# Side-chain substitutions in a minibinder against an ERCC4 domain-containing protein

The target, an ERCC4 domain-containing protein from Pelosinus propionicus, is modelled as: MPKLTLKGVLRLEDYVIIIDTREKTTLMQEYCDTIGIPWKKKKLNYGDYGLECNGEIMKFTVEKKYGHDELATNFLPKNIERFKREFERSAGNMAVVTIGNREDIAGRNYSHGLAPKFYLAKLKQFEKSYGTEFYFVTEHTANFIVSLLFEGNKANQ

The starting design is a minibinder of 70 residues: MTEEEGKKLVKMLEKIVEEEKKKPSKDKDEVLEWIKEMLRIVVMSTDVSMSVKRKIWDLLREYENLVKSS

Predicted structure:
Amino acid sequence: MPKLTLKGVLRLEDYVIIIDTREKTTLMQEYCDTIGIPWKKKKLNYGDYGLECNGEIMKFTVEKKYGHDELATNFLPKNIERFKREFERSAGNMAVVTIGNREDIAGRNYSHGLAPKFYLAKLKQFEKSYGTEFYFVTEHTANFIVSLLFEGNKANQ
Amino acid sequence: MTEEEGKKLVKMLEKIVEEEKKKPSKDKDEVLEWIKEMLRIVVMSTDVSMSVKRKIWDLLREYENLVKSS
């Protein structure tokens, strides 16, 4: 086994992955168990996944969407104000990870009735207005989310 | 861990996976646990790109499948 000089590596015992109590899927738990990162269920004020350092919940969280249909529903007139309020609560400290391909939007490769141009425009509007980013990931979602949690909380470490 | 160190780890894991495909090793379970430890270290590193972290997870899953199938 090669020896690595691990400058800047965070201490495992200081960090816990937070899974919001409303999250029903187990993929994050399974991922964390596989690689040996501790996790626990706790209510989050925004996002579905977070990071706790030495007992303090860190600011940057990740919201997960199961596909284009779920994400697009948030942009409907009846839902959009609630979605905006979640981003406002985050003060720019929330990213969204959607399971799917960004290319599916322009190609209308999704079931939801939201027109592609409107959908794309809303993504850009939210990114600009709230300083957030929308990610689209088809595989290894838990690995991506955990990696993003550590990257997004870099300034608080 | 630097991005360069992360990329070196990717290349080493690629070699480990390729060798396991050719001939199942006696120490495969120990190697699997070592790969898990390396991924944990890498994903907690802010100096390694998301691309490298994803590649290492791919290689871990590939190695795990080889261990389970032997």

The site spans the target's N-terminal loop, including M1, P2, L4 and L6, the nearby L12 and Y15, a helix and loop running from Y31 to I37, and the largely helical stretch from H140 to K154. All structures and binding outcomes here are computed rather than measured. Each design is made from, and compared with, the current lead, which is initially the starting design. Mutations always refer to the binder.

## M1→W, E5→A and R40→I

After M1→W, E5→A and R40→I, the binder is predicted to show a large loss in affinity. In the lead, binder M1 rests on target L6, E5 has no stable contact, and R40 lies along target I35, G36 and I37, hydrogen-bonding to the I35 backbone. An isoleucine side chain cannot donate that bond, but the variant cannot be placed reliably on the target, so the cause remains unresolved.

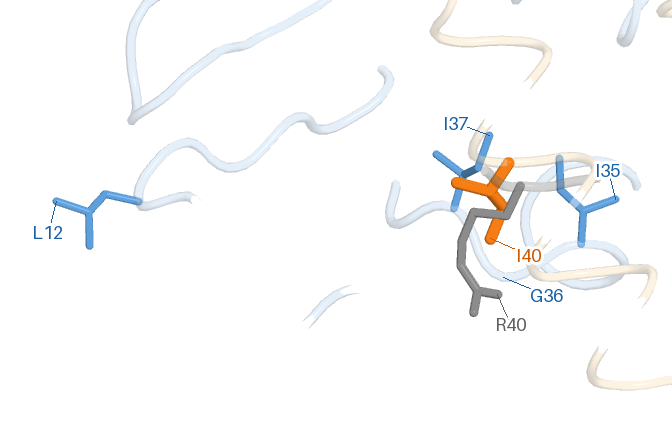
R40→I is shown beside target L12, I35, G36 and I37, with the old side chain gray, the new one orange and target residues blue. These views use one predicted model apiece and draw its polar contacts as dashes; a bond that most other predictions lack is treated as absent in the text.

## W57→Y

Relative to the current lead, W57→Y is predicted to favor complex formation. On helix 3, the tryptophan contacts target Y31, T34, I35, H140 and N143 and hydrogen-bonds to H140. Tyrosine retains only the packing against Y31, H140 and N143, but binder V43 now reaches target F150, and the binder's T46 backbone bonds to target K154. The smaller ring may let the binder settle more favorably. Y57 is carried forward.

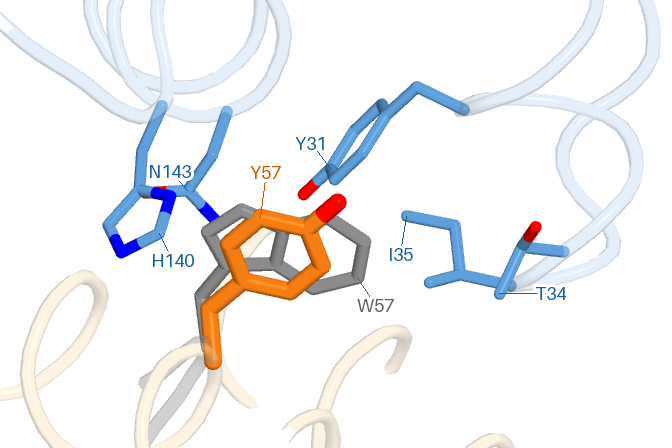
W57→Y is shown with target Y31, T34, I35, H140 and N143.

## M12→Q, K36→R and Y57→V

Set against the current lead, the variant with M12→Q, K36→R and Y57→V is expected to bind more weakly. Binder residue 12 shifts from target P2 to L4, R36 only grazes target T34 and I35, and V57 loses target Y31. Valine is plausibly too short to replace the ring, although its effect is not isolated. The lead stands.

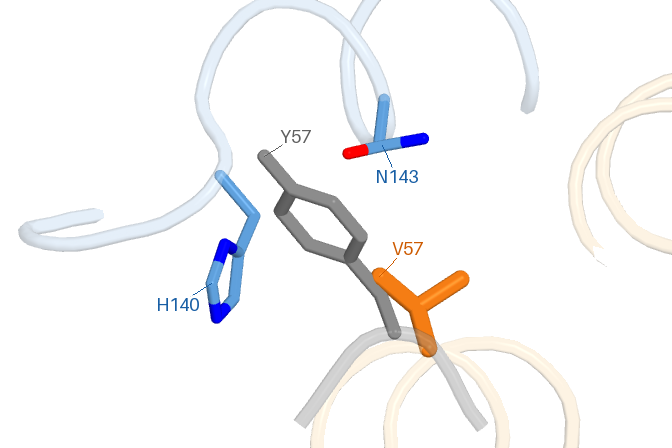
Y57→V is shown with target H140 and N143, the old binder superimposed on the new pose.

## M1→F, M12→H and M50→L

After M1→F, M12→H and M50→L, predicted affinity falls far below that of the current lead. Binder F1 scarcely reaches target L6, H12 gives up target P2, and L50, on helix 3, keeps target F144 and S147 but loses L148. Each methionine thus gives way to a residue with less nonpolar contact, suggesting that flexible reach is useful at one or more of these sites. None of the mutations is kept.

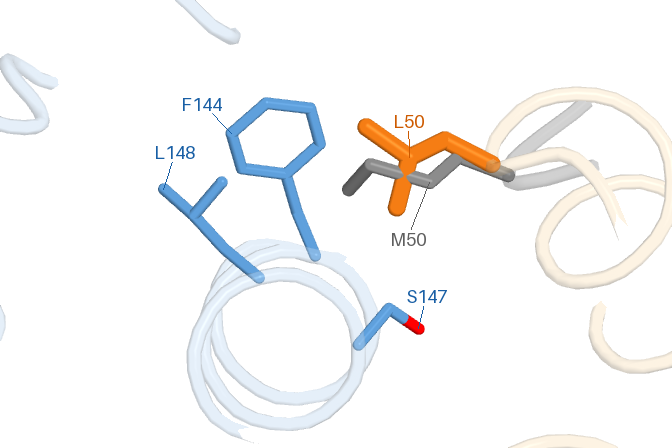
M50→L is shown with target F144, S147 and L148.

## M12→I, E37→R and R54→F

Relative to the current lead, M12→I, E37→R and R54→F seem to favor complex formation in the model. Binder I12 preserves the contact with target P2, and residue 37 has no steady partner before or after. Where R54 only brushes target H140 and N143, F54 lies against both and against F144. The neighboring binder K53 also engages target N143 and S147. Aromatic packing is an attractive explanation, but the three mutations are tested, and retained, together.

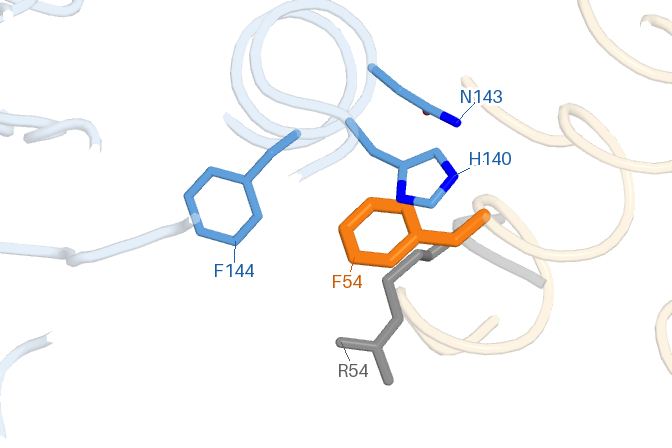
R54→F is shown with target H140, N143 and F144.

## E30→F, K36→E and E64→L

The variant with E30→F, K36→E and E64→L is predicted to bind far more weakly than the current lead. The original residues are peripheral: E30 skims target M1, K36 target T34 and I35, and E64 target T34. The variant yields no dependable bound arrangement, and these light contacts do not explain so large a loss. The lead is unchanged.

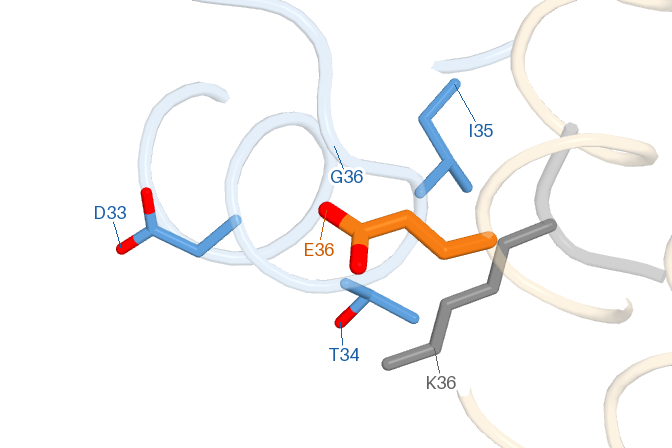
K36→E is shown with target D33, T34, I35 and G36, the variant superimposed on the earlier design's pose.

## I16→E and E30→V

After I16→E and E30→V, the binder is expected to suffer a large drop in affinity. On helix 1, E16 still touches target P2 and adds a hydrogen bond to the backbone of target M1, which V30 now contacts more fully. Elsewhere, binder K53 loses target N143 and S147, and F54 loses target H140. The local gains may come at the expense of helix 3, and the design is set aside.

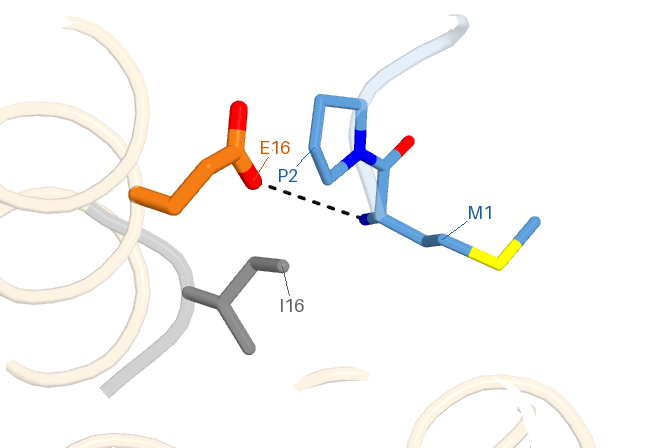
I16→E is shown with target M1 and P2.

## E20→Q, V42→A and E64→A

Relative to the current lead, E20→Q, V42→A and E64→A are computed to favor association. None of the new residues contacts the target consistently, and of the old ones only E64 grazes it, at T34. Instead, binder E5 gains target L6, while K36 and L60 gain target I35. The benefit may be indirect, perhaps through alanine's preference for helices or the removal of negative charge. All three mutations pass into the lead.

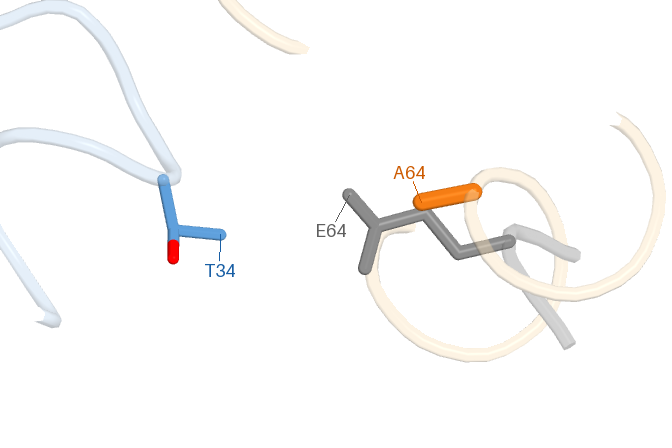
E64→A is shown with target T34.

## I12→E and M50→F

Compared with the current lead, the variant with I12→E and M50→F binds more weakly in the prediction. Binder I12 spans target P2 and L4, whereas E12 keeps only P2. F50 meets target F144 and S147, as the methionine does. A carboxylate beside the nonpolar N-terminal residues is the likelier liability. Neither mutation is adopted.

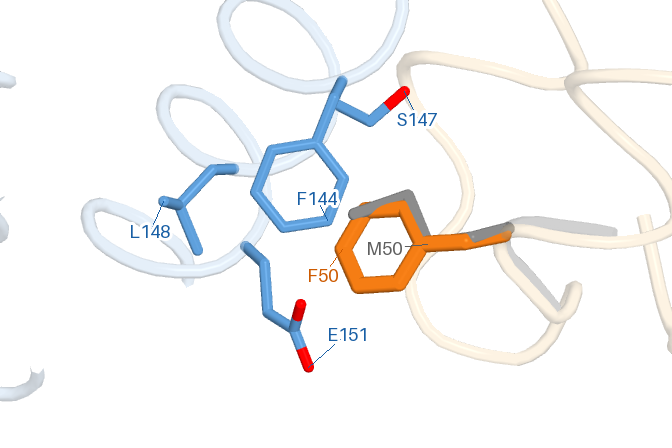
M50→F is shown with target F144, S147, L148 and E151.

## E5→P, F54→Y and Y57→L

After E5→P, F54→Y and Y57→L, modelled affinity drops steeply. Binder P5 loses target L6, Y54 loses target F144, and L57 exchanges target I35 for N143 while keeping Y31 and H140. Proline may disturb helix 1, and the added hydroxyl may displace the ring at position 54, but these effects cannot be separated. The lead remains in place.

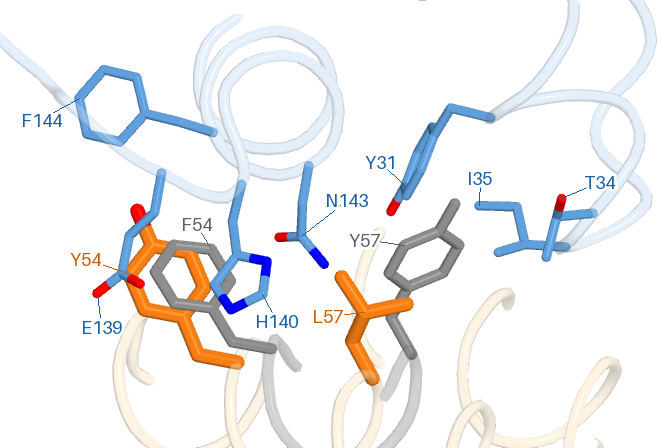
Y57→L and F54→Y are shown with target Y31, T34, I35, E139, H140, N143 and F144.

## L9→G, V43→A and F54→Y

Relative to the current lead, L9→G, V43→A and F54→Y are predicted to disfavor complex formation strongly. Shortening binder L9 and V43 leaves only glancing contact with target L4 and V146, respectively, and glycine may also loosen helix 1. Y54 again loses target F144, which casts suspicion on the hydroxyl without isolating it. The design is discarded.

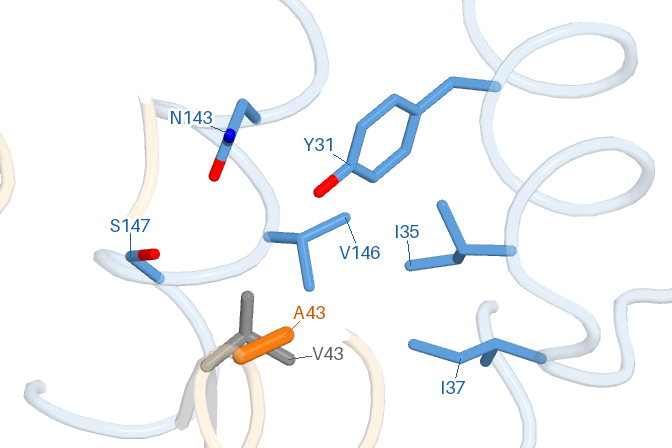
V43→A is shown with target Y31, I35, I37, N143, V146 and S147.

## M1→T, M44→L and T46→D

Against the current lead, the variant with M1→T, M44→L and T46→D is expected to bind much more weakly. Binder T1 releases target L6, and L44, on helix 2, trades target Y15 for L10. In the following loop, D46 keeps target K154 but loses E151, whose like charge may repel it. Any of these changes could contribute, and none is retained.

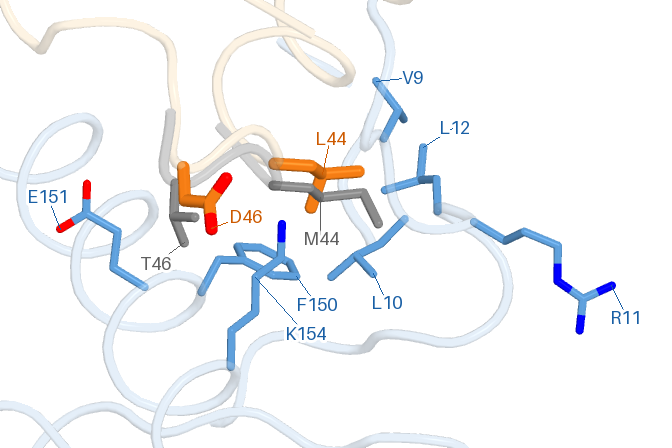
M44→L and T46→D are shown with target V9, L10, R11, L12, F150, E151 and K154.

## R40→N

After R40→N, the binder is predicted to show a large loss in affinity. From helix 2, asparagine still hydrogen-bonds to the backbone of target I35 and touches I37, but no longer lies against I35 and G36. Because this mutation stands alone, it suggests that the hydrogen bond is insufficient and that arginine's long side chain supplies important packing. The lead keeps R40.

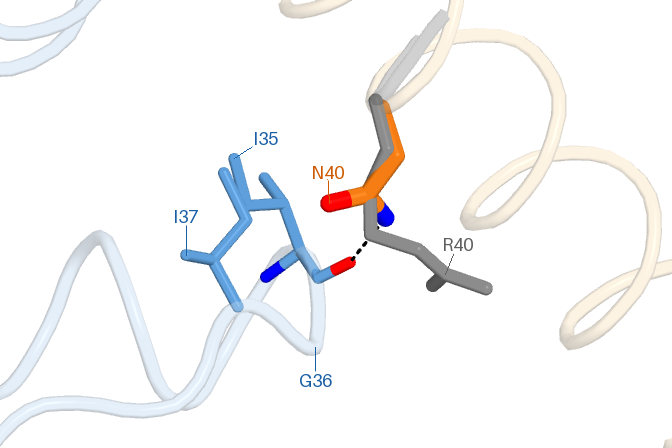
R40→N is shown with target I35, G36 and I37.

## E3→K and L39→M

Relative to the current lead, E3→K and L39→M appear to favor the modelled complex. Binder residue 3 has no lasting target contact in either form, and M39, on helix 2, meets target I35 as leucine does. Binder V43, M50 and Y57 gain target S147, L148 and T34, respectively, while L60 loses target I35. Flexible methionine may permit closer seating, though the charge reversal could also help. Both mutations are carried forward.

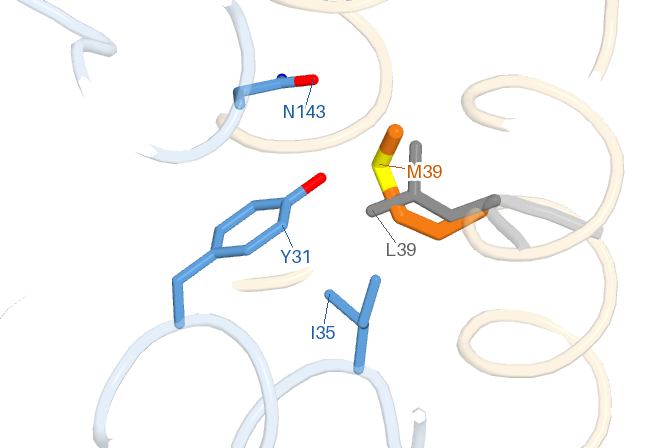
L39→M is shown with target Y31, I35 and N143.

## M50→F

The M50→F variant and the current lead are predicted to bind about equally. Phenylalanine keeps target F144 and S147 but loses L148, perhaps compensating with its broader surface. This parity supports the inference that I12→E drives the earlier loss, although the background sequence differs. M50 stays.

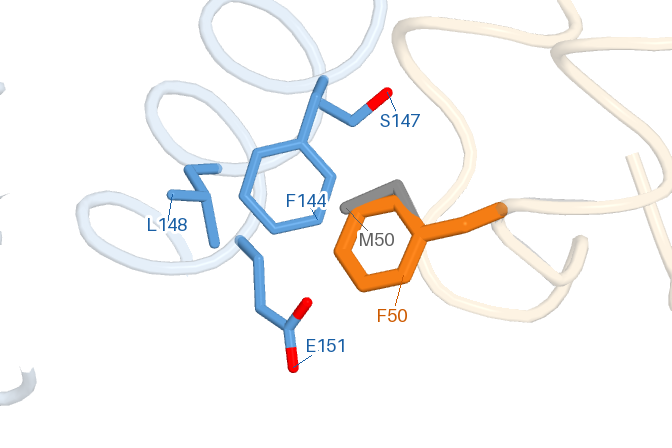
M50→F is shown beside target F144, S147, L148 and E151.

## L9→W, R40→L and R61→T

After L9→W, R40→L and R61→T, the binder is expected to lose affinity relative to the current lead. Binder W9 still contacts target L4, but nearby E5 and K8 lose their hold on the target's N-terminal loop. L40 keeps target L12 and I37 while forfeiting I35, G36 and the backbone hydrogen bond, and T61 loses a faint contact with target H140. The result fits a preference for R40, without isolating it, and the design is not kept.

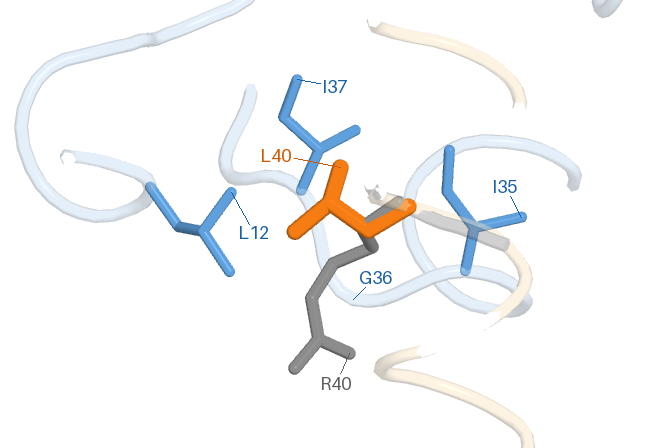
R40→L is shown with target L12, I35, G36 and I37.

## The final design and the preferences of the site

The best design carries E3→K, M12→I, E20→Q, E37→R, L39→M, V42→A, R54→F, W57→Y and E64→A. Its interface is modelled with confidence, and it is predicted to bind far better than the starting design.

Its sequence is: MTKEEGKKLVKILEKIVEEQKKKPSKDKDEVLEWIKRMMRIAVMSTDVSMSVKFKIYDLLREYANLVKSS

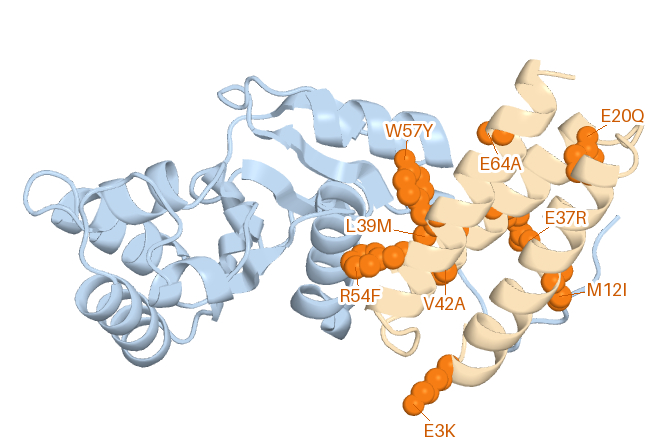
The final complex is shown with the target pale blue, the binder pale orange and side chains that differ from the start as orange spheres.

The predictions favor a largely nonpolar interface spread over all three binder helices. At the binder's N-terminal end, M1, L9, I12 and I16, supported by W34, cover target P2, L4 and L6. On helix 2, R40 combines a backbone hydrogen bond with packing along target I35 to I37, while M39, V43 and M44 supply hydrophobic contact with target I35, V146 and F150. Neutral T46 sits against target E151 and K154.

On helix 3, the predictions favor tyrosine over tryptophan at position 57, facing target Y31, and accept methionine or phenylalanine at position 50. Phenylalanine appears to suit position 54, against target H140, N143 and F144, although it is never tested alone.

The clearest change to avoid is shortening binder R40 to asparagine, even though its hydrogen bond survives. Less certainly, because the mutations come in groups, the predictions also disfavor acidic residues at binder positions 12, 16, 36 and 46, proline or glycine in helix 1, a smaller side chain at 43, a hydroxyl on the ring at 54, and loss of the ring at 57.